# Substitutions in a minibinder against NADH-quinone oxidoreductase subunit 2

Target, bacterial NADH-quinone oxidoreductase subunit 2: MNLAFSSDAERRLQELLGRYPNRQAAVIPALHLAVREFGYLSPEAMDLVARRLEVPQSLVLGTATFYTMLHKRPVGRYHIQVCMNVACYLKGSDNLANQLKDRLGIGFGEVTPDGMFSLEGVQCLAACGMAPVIQVNKDYHEDMTPAKVDALLDQLRSAPGGEK

Starting minibinder: QSLRERFEELIGQFEELIEKVDNPDDIEILRDLIRNLRMEMYLVEHSREPSEDFEERIMPFAKDIAAAREANGL

The predicted pose of the binder on its target:
């Protein structure tokens, strides 16, 4: 595959290179740019970042792996993250995770056939005091129950401008 | 000062930095760094036998935050 940044992404790349102090420091913002451009960090996308920054591929891969929030697999229009830490587990997050898998017909790390949803289990969403917590893209949904999960999925499937 | 208190203090510094940053791409990077830092805090608190000290665990975050601070003139 022959990946390249679009003109807009190239402009953003040049802007961040002018602001960040060196090429190694620019790896994180460049990886975020690549996720925005390509949806996730495929091996080809990480190679592009390494070439454009003139840094070792191992540095790019290690950085992408260390920052688990950088998507390394395809995600759906609604990426649902379920907190699986001990505090959330004690309040039933495993039941919510199973409900989501059953309702969507996918497991963690998968995308629904229509491209609408993806699921991920994560250790912490930085909201454990309101457990159980799930996150849909950038939106936190706290104090979740099975009824709230069903209502949320119905709402997302029926979102304005889209079909059920 | 407990390990948890040290993590929370560092997270507080990141949250204060976000309030000063205007660049929306950098705000998103900082939010992701905070999420990863909270994940690290969770792993340390629930690790069977942690083999690293606090400074070694936070060094990558410290470098990336310093870079973001400089990129925003802060």
């Amino acid at each position: 595959m022959n990946l390249a940044f679009s003109s807009d992404a190239e402009r953003r790349l040049q802007e961040l290179l002018g602001r960040y102090p060196n090429r190694q420091a620019a790896v994180i913002p460049a990886l975020h740019l690549a996720v925005r451009e390509f949806g996730y960090l495929s091996p080809e996308a990480m190679d592009l970042v390494a070439r454009r920054l003139e840094v070792p591929q191992s540095l790019v891969l290690g950085t992408a792996t260390f920052y688990t929030m950088l998507h390394k697999r395809p995600v759906g229009r609604y990426h649902i993250q379920v907190c699986m830490n001990v505090a959330c587990y004690l309040k039933g997050s495993d039941n919510l995770a199973n409900q989501l898998k059953d309702r969507l017909g996918i497991g963690f790390g998968e995308v629904t056939p229509d491209g609408m949803f993806s699921l991920e289990g994560v250790q912490c969403l930085a909201a454990c005091g309101m457990a159980p917590v799930i996150q849909v893209n950038k939106d936190y949904h706290e104090d979740m129950t099975p009824a709230k999960v069903d209502a949320l999925l119905d709402q997302l499937r029926s979102a304005p401008g889209g079909e059920k | 000062q407990s390990l948890r208190e040290r993590f929370e203090e560092l997270i507080g510094q990141f949250e204060e930095l976000i309030e000063k940053v205007d660049n929306p791409d950098d705000i998103e990077i900082l939010r992701d760094l905070i999420r990863n830092l909270r994940m690290e805090m969770y792993l340390v608190e629930h690790s069977r036998e942690p083999s690293e000290d606090f400074e070694e665990r936070i060094m990558p975050f410290a470098k990336d935050i310093a870079a973001a601070r400089e990129a925003n003139g802060l």

However plausible they seem, all structures and binding effects here are computed, not measured.

## 1. E28K+A67S

Q: Binder E28, in helix 2, forms a salt bridge with target K138, and binder A67, in helix 3, rests against target Y20. What does E28K+A67S do to predicted affinity?

A: It lowers it sharply, and no reliable binding pose emerges. Facing one lysine with another probably turns attraction into repulsion, though the serine may share the blame. The starting design remains the current lead.

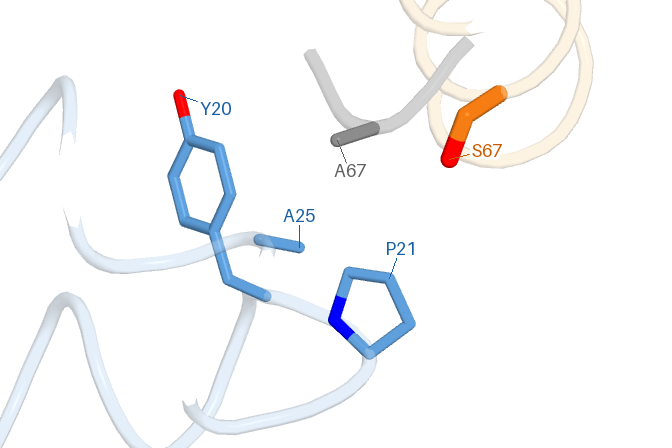
A67S overlaid on the earlier pose near target Y20, P21 and A25, with the old side chain gray, the new orange and target residues blue. These views use one predicted model apiece and draw its polar contacts as dashes; the text goes by what most predictions agree on, which may be fewer bonds.

## 2. E28M+E70F

Q: Binder E28 pairs with target K138, while binder E70, in helix 3, touches target P21. Is E28M+E70F favourable for predicted binding?

A: No, unfavourable. F70 touches both target Y20 and P21, and binder M39 gains target T68, but M28 finds no lasting partner. The added packing apparently cannot repay the lost salt bridge.

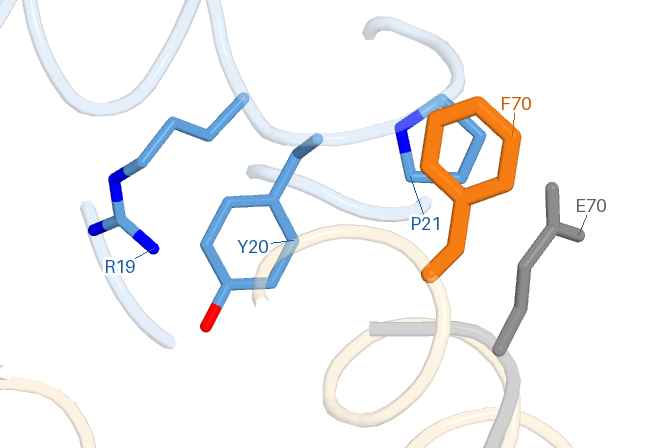
E70F beside target R19, Y20 and P21.

## 3. R35L+M39R+Y42K

Q: Along binder helix 2, R35 and M39 lie against target M69, and Y42 against target N85 and Q123. Should R35L+M39R+Y42K bind better or worse than the current lead?

A: Better, by prediction, and it becomes the current lead. R39 hydrogen-bonds to target T68, Q81 and Q135 and leans on L125. L35 meets target M69 and K138, and K42 meets target A126. Arginine's reach and hydrogen-bond donors plausibly suit this polar patch, but no substitution can take sole credit.

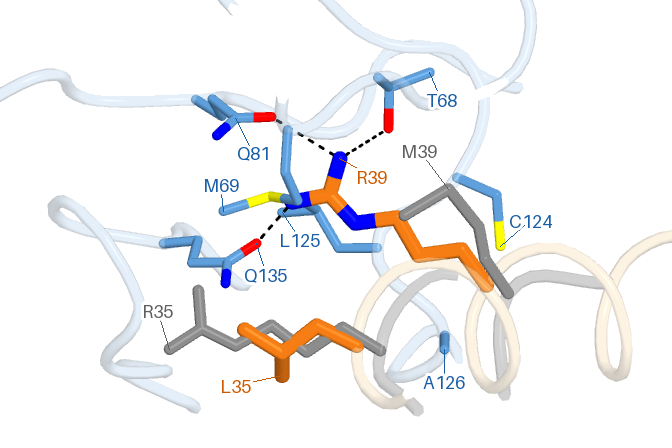
M39R and R35L, with the old binder overlaid on the new pose, near target T68, M69, Q81 and Q135.

## 4. D26S+D32V

Q: In binder helix 2, D26 forms a salt bridge with target R19 and hydrogen-bonds to Y20. Binder D32 bonds to target H32 and K138 and touches M69. What does D26S+D32V do to predicted affinity?

A: It lowers it greatly, leaving no dependable pose. Neither replacement can form a salt bridge, which likely explains the loss.

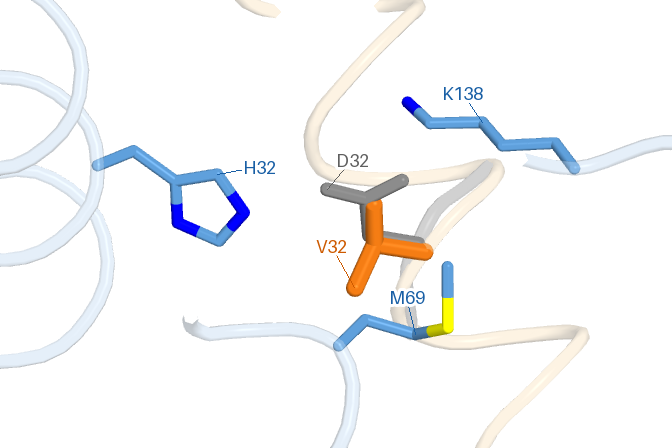
D32V overlaid on the earlier pose near target H32, M69 and K138.

## 5. D26N+R38E

Q: Binder D26 holds target R19 and Y20, whereas binder R38, in helix 2, only grazes target A126. Could you say whether D26N+R38E is favourable?

A: No, predicted binding is far weaker, and the binder's placement is uncertain. Asparagine keeps aspartate's shape without its charge, so the R19 salt bridge may be crucial, although R38E could contribute.

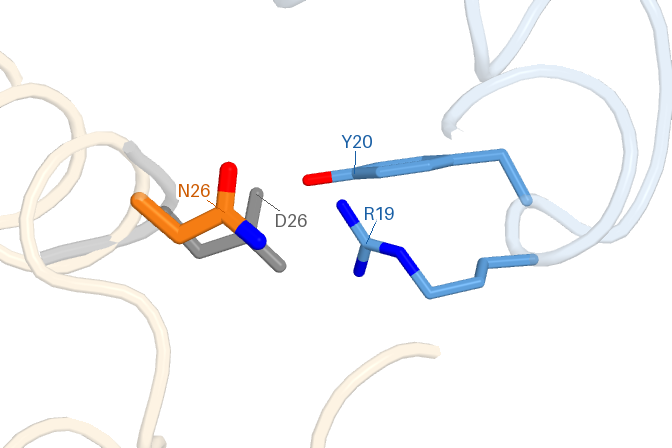
D26N overlaid on the earlier pose near target R19 and Y20.

## 6. L35Y

Q: Binder L35 nestles against target M69 and K138. Would you expect L35Y to bind better or worse than the current lead?

A: Worse; predicted binding drops. Y35 touches target M69 and Y140 and hydrogen-bonds to Q135. However, binder R39 loses target Q135 and L125, and binder E28 loses a salt bridge to target R36. The ring seems to crowd the neighbouring arginine.

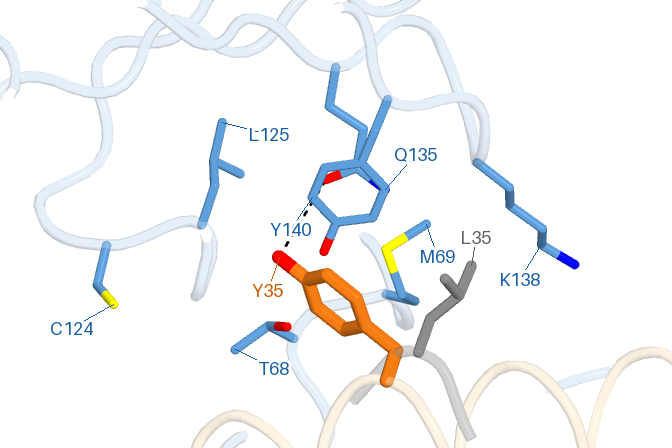
L35Y among target M69, Q135, K138 and Y140.

## 7. A71T

Q: Binder A71, in helix 3, sits against target R19 and Y20, with a backbone hydrogen bond to R19. What does A71T do to predicted affinity?

A: It lowers it. T71 touches both residues, but the hydrogen bond disappears and binder A67 leaves target Y20. The bulkier side chain probably holds the helix away.

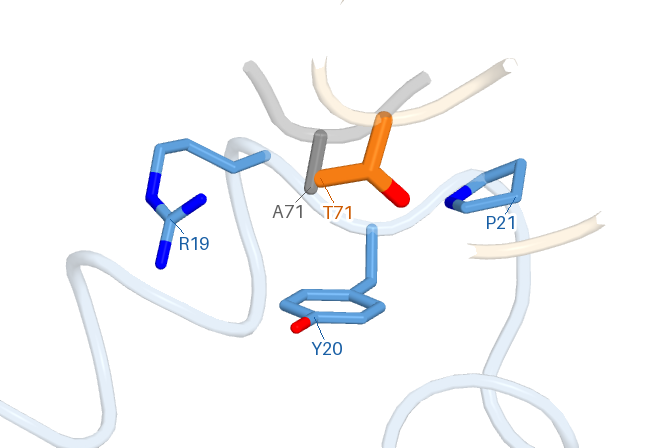
A71T beside target R19, Y20 and P21.

## 8. L35F

Q: Binder L35 contacts target M69 and K138. Is L35F a favourable change?

A: No, it is predicted to be unfavourable. F35 keeps only target M69, and binder R39 loses target Q81, Q135 and L125. Both aromatic residues disturb R39, which points to the ring's bulk more than to tyrosine's hydroxyl.

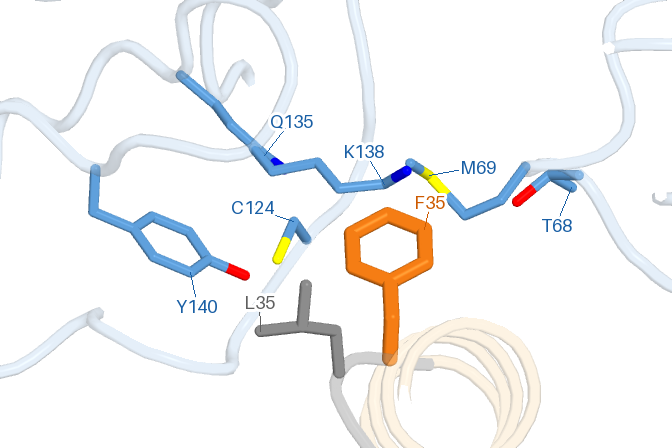
L35F among target M69, Q135, K138 and Y140.

## 9. D26F+E28F+R39Y

Q: Binder D26 and E28 form salt bridges with target R19 and R36 respectively, and binder R39 bonds to target T68, Q81 and Q135. Should D26F+E28F+R39Y bind better or worse than the current lead?

A: Far worse, by prediction, with no trustworthy pose. Uncharged rings presumably cannot replace these polar anchors, though their separate costs are unknown.

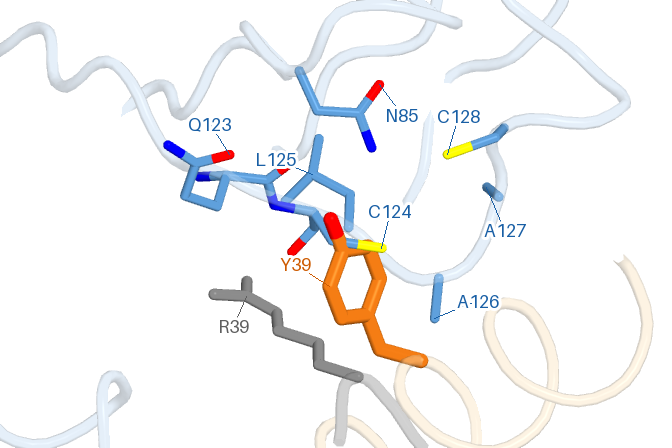
R39Y overlaid on the earlier pose near target Q123, C124, L125 and A126.

## 10. N36D

Q: Binder N36, in helix 2, touches target Y67 and hydrogen-bonds to the backbone of target F66 and T68, and to T68's side chain. What does N36D do to predicted affinity?

A: It raises it, and this variant becomes the current lead. D36 keeps target Y67 and the T68 bonds while trading the F66 backbone bond for one to M69. A carboxylate accepts hydrogen bonds through both oxygens, which likely suits this loop's NH groups and threonine hydroxyl.

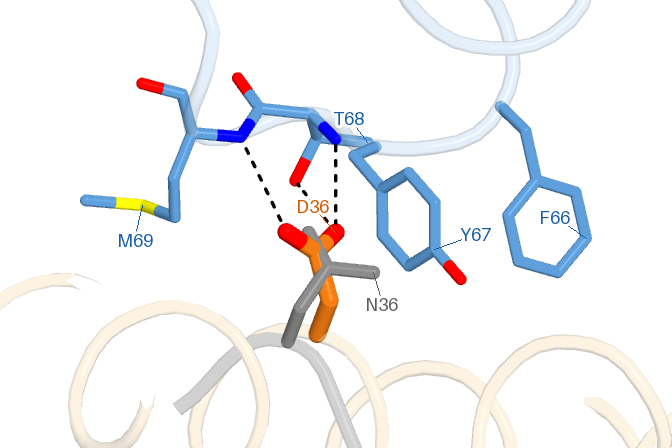
N36D against target F66, Y67, T68 and M69.

## 11. L33I

Q: Binder L33, in helix 2, leans on target Y67. Could you say whether L33I is favourable?

A: It is predicted to be about neutral, so the current lead stays. I33 also rests on target Y67, which seems to accept either shape of this hydrophobic side chain.

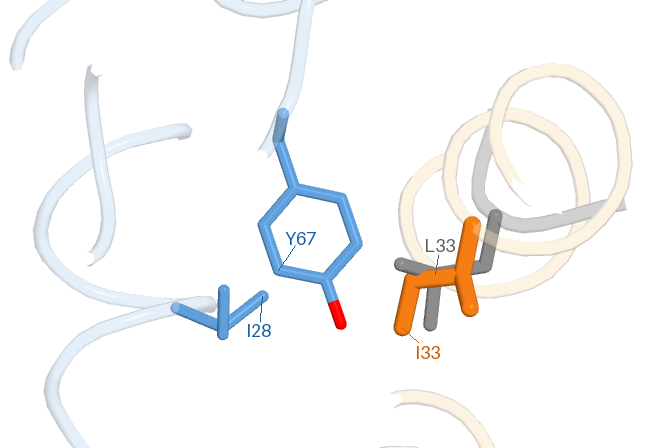
L33I near target I28 and Y67.

## 12. L43E+K63D

Q: Binder L43, in helix 2, just brushes target C124, and binder K63, in helix 3, has no persistent target contact. Would you expect L43E+K63D to bind better or worse than the current lead?

A: Better; predicted binding improves, and both substitutions join the current lead. E43 merely skims target Q123 and C124, and D63 has no regular partner. The contacts do not explain this gain.

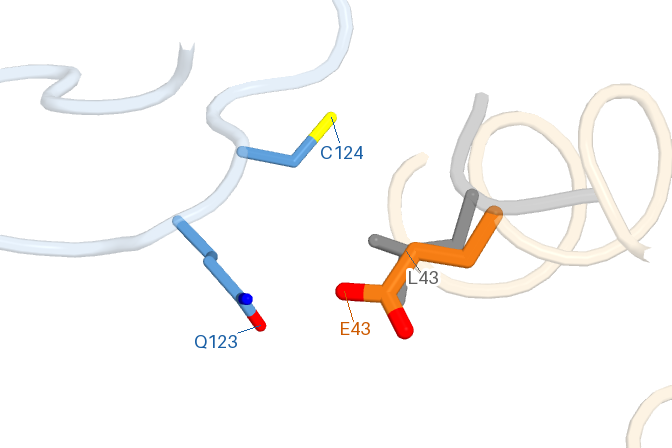
L43E near target Q123 and C124.

## 13. D36L+E40V

Q: Binder D36 hydrogen-bonds to target T68 and M69, and binder E40, a helical turn further along, touches target F66. What does D36L+E40V do to predicted affinity?

A: It lowers it. L36 only touches target Y67, and V40 loses its hold. Binder L35 loses target M69, binder R39 loses its bond to target T68, and helix 3 rearranges its contacts with target F66 and Y67. Leucine's side chain cannot hydrogen-bond to the loop, a likely cause, though E40V may also matter.

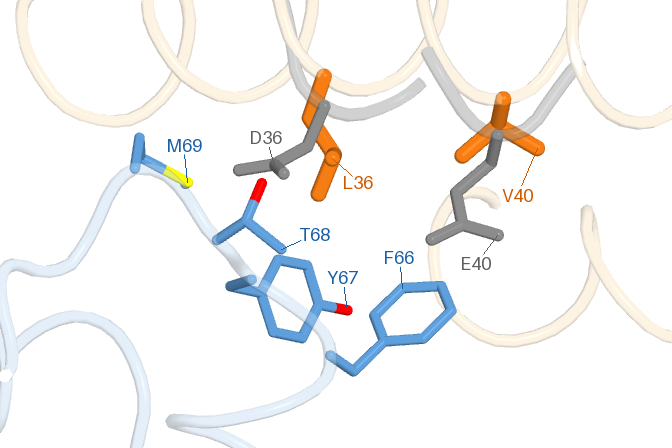
D36L and E40V beside target F66, Y67, T68 and M69.

## 14. E28R+A71E

Q: Binder E28 now forms salt bridges with both target R36 and K138, and binder A71 fits against target R19 and Y20. Is E28R+A71E favourable?

A: No, it is predicted to be strongly unfavourable, and no convincing pose is found. Arginine would face two positive charges, and glutamate may be too large at 71. Either could be responsible.

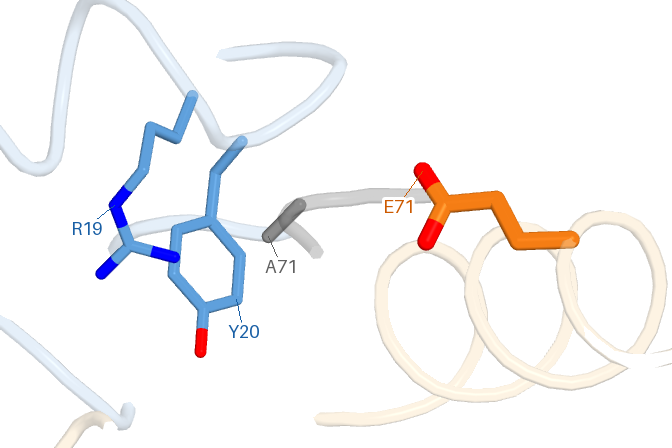
A71E overlaid on the earlier pose near target R19 and Y20.

## 15. A71W

Q: Binder A71 touches target Y20 and bonds through its backbone to target R19. Should A71W bind better or worse than the current lead?

A: Much worse, by prediction. W71 keeps target Y20 but loses R19. Binder R39, E40 and A67 also lose target C124, F66 and Y20 respectively, suggesting that the large ring shifts the whole binder.

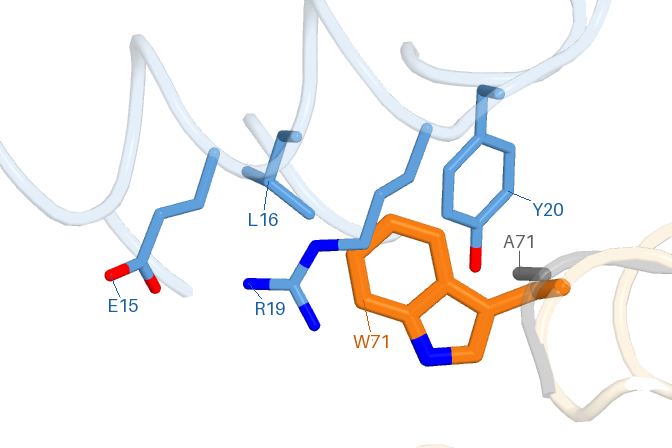
A71W near target E15, L16, R19 and Y20.

## 16. A71N

Q: Consider again binder A71 against target R19 and Y20. What does A71N do to predicted affinity?

A: It lowers it greatly. N71 touches only target Y20, and the same three contacts elsewhere vanish as with tryptophan. Threonine, tryptophan and asparagine all lose the backbone bond, suggesting little room beyond a methyl group, although size alone does not explain why asparagine fares worse than threonine.

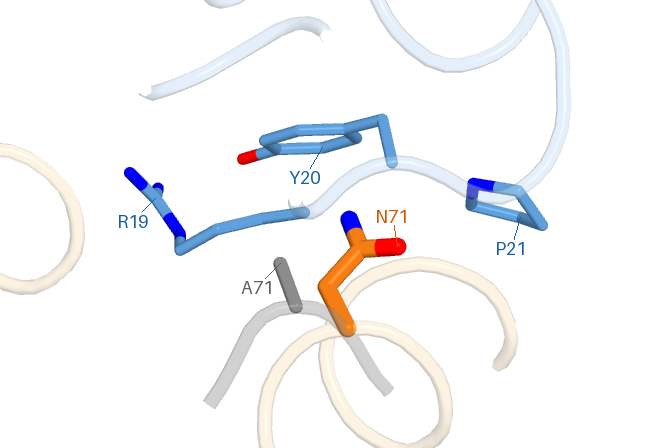
A71N beside target R19, Y20 and P21.

## What this target wants

The best design is variant 12, which carries R35L+N36D+M39R+Y42K+L43E+K63D. It is predicted to bind far better than the starting design, with a confidently modelled interface.

Final sequence: QSLRERFEELIGQFEELIEKVDNPDDIEILRDLILDLRREMKEVEHSREPSEDFEERIMPFADDIAAAREANGL

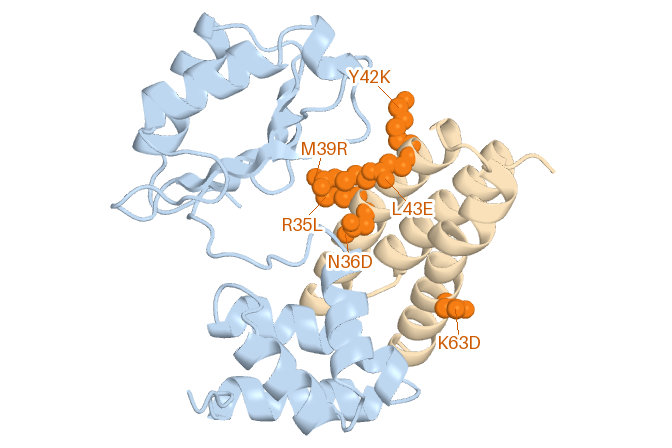
The final complex, target pale blue and binder pale orange, with side chains that differ from the start as orange spheres.

The predictions favour acidic residues along binder helix 2: D26 facing target R19, E28 facing target R36 and K138, and D32 facing target H32 and K138. These were changed only alongside other positions, so their individual worth is inferred. Binder D25, never varied, pairs with target R12 and R36.

Further along, the predictions favour aspartate at binder 36 for the target's T68 and M69 loop. They also favour the combination of L35, K42 and R39, whose long side chain reaches target T68, Q81 and Q135. Binder 33 takes leucine or isoleucine against target Y67, and binder 71 does best as alanine against target R19 and Y20. The E43 and D63 pair helps for reasons that remain unclear.

On these predictions, avoid neutralizing or reversing the acidic anchors, placing aromatic rings at binder 35, or enlarging binder 71.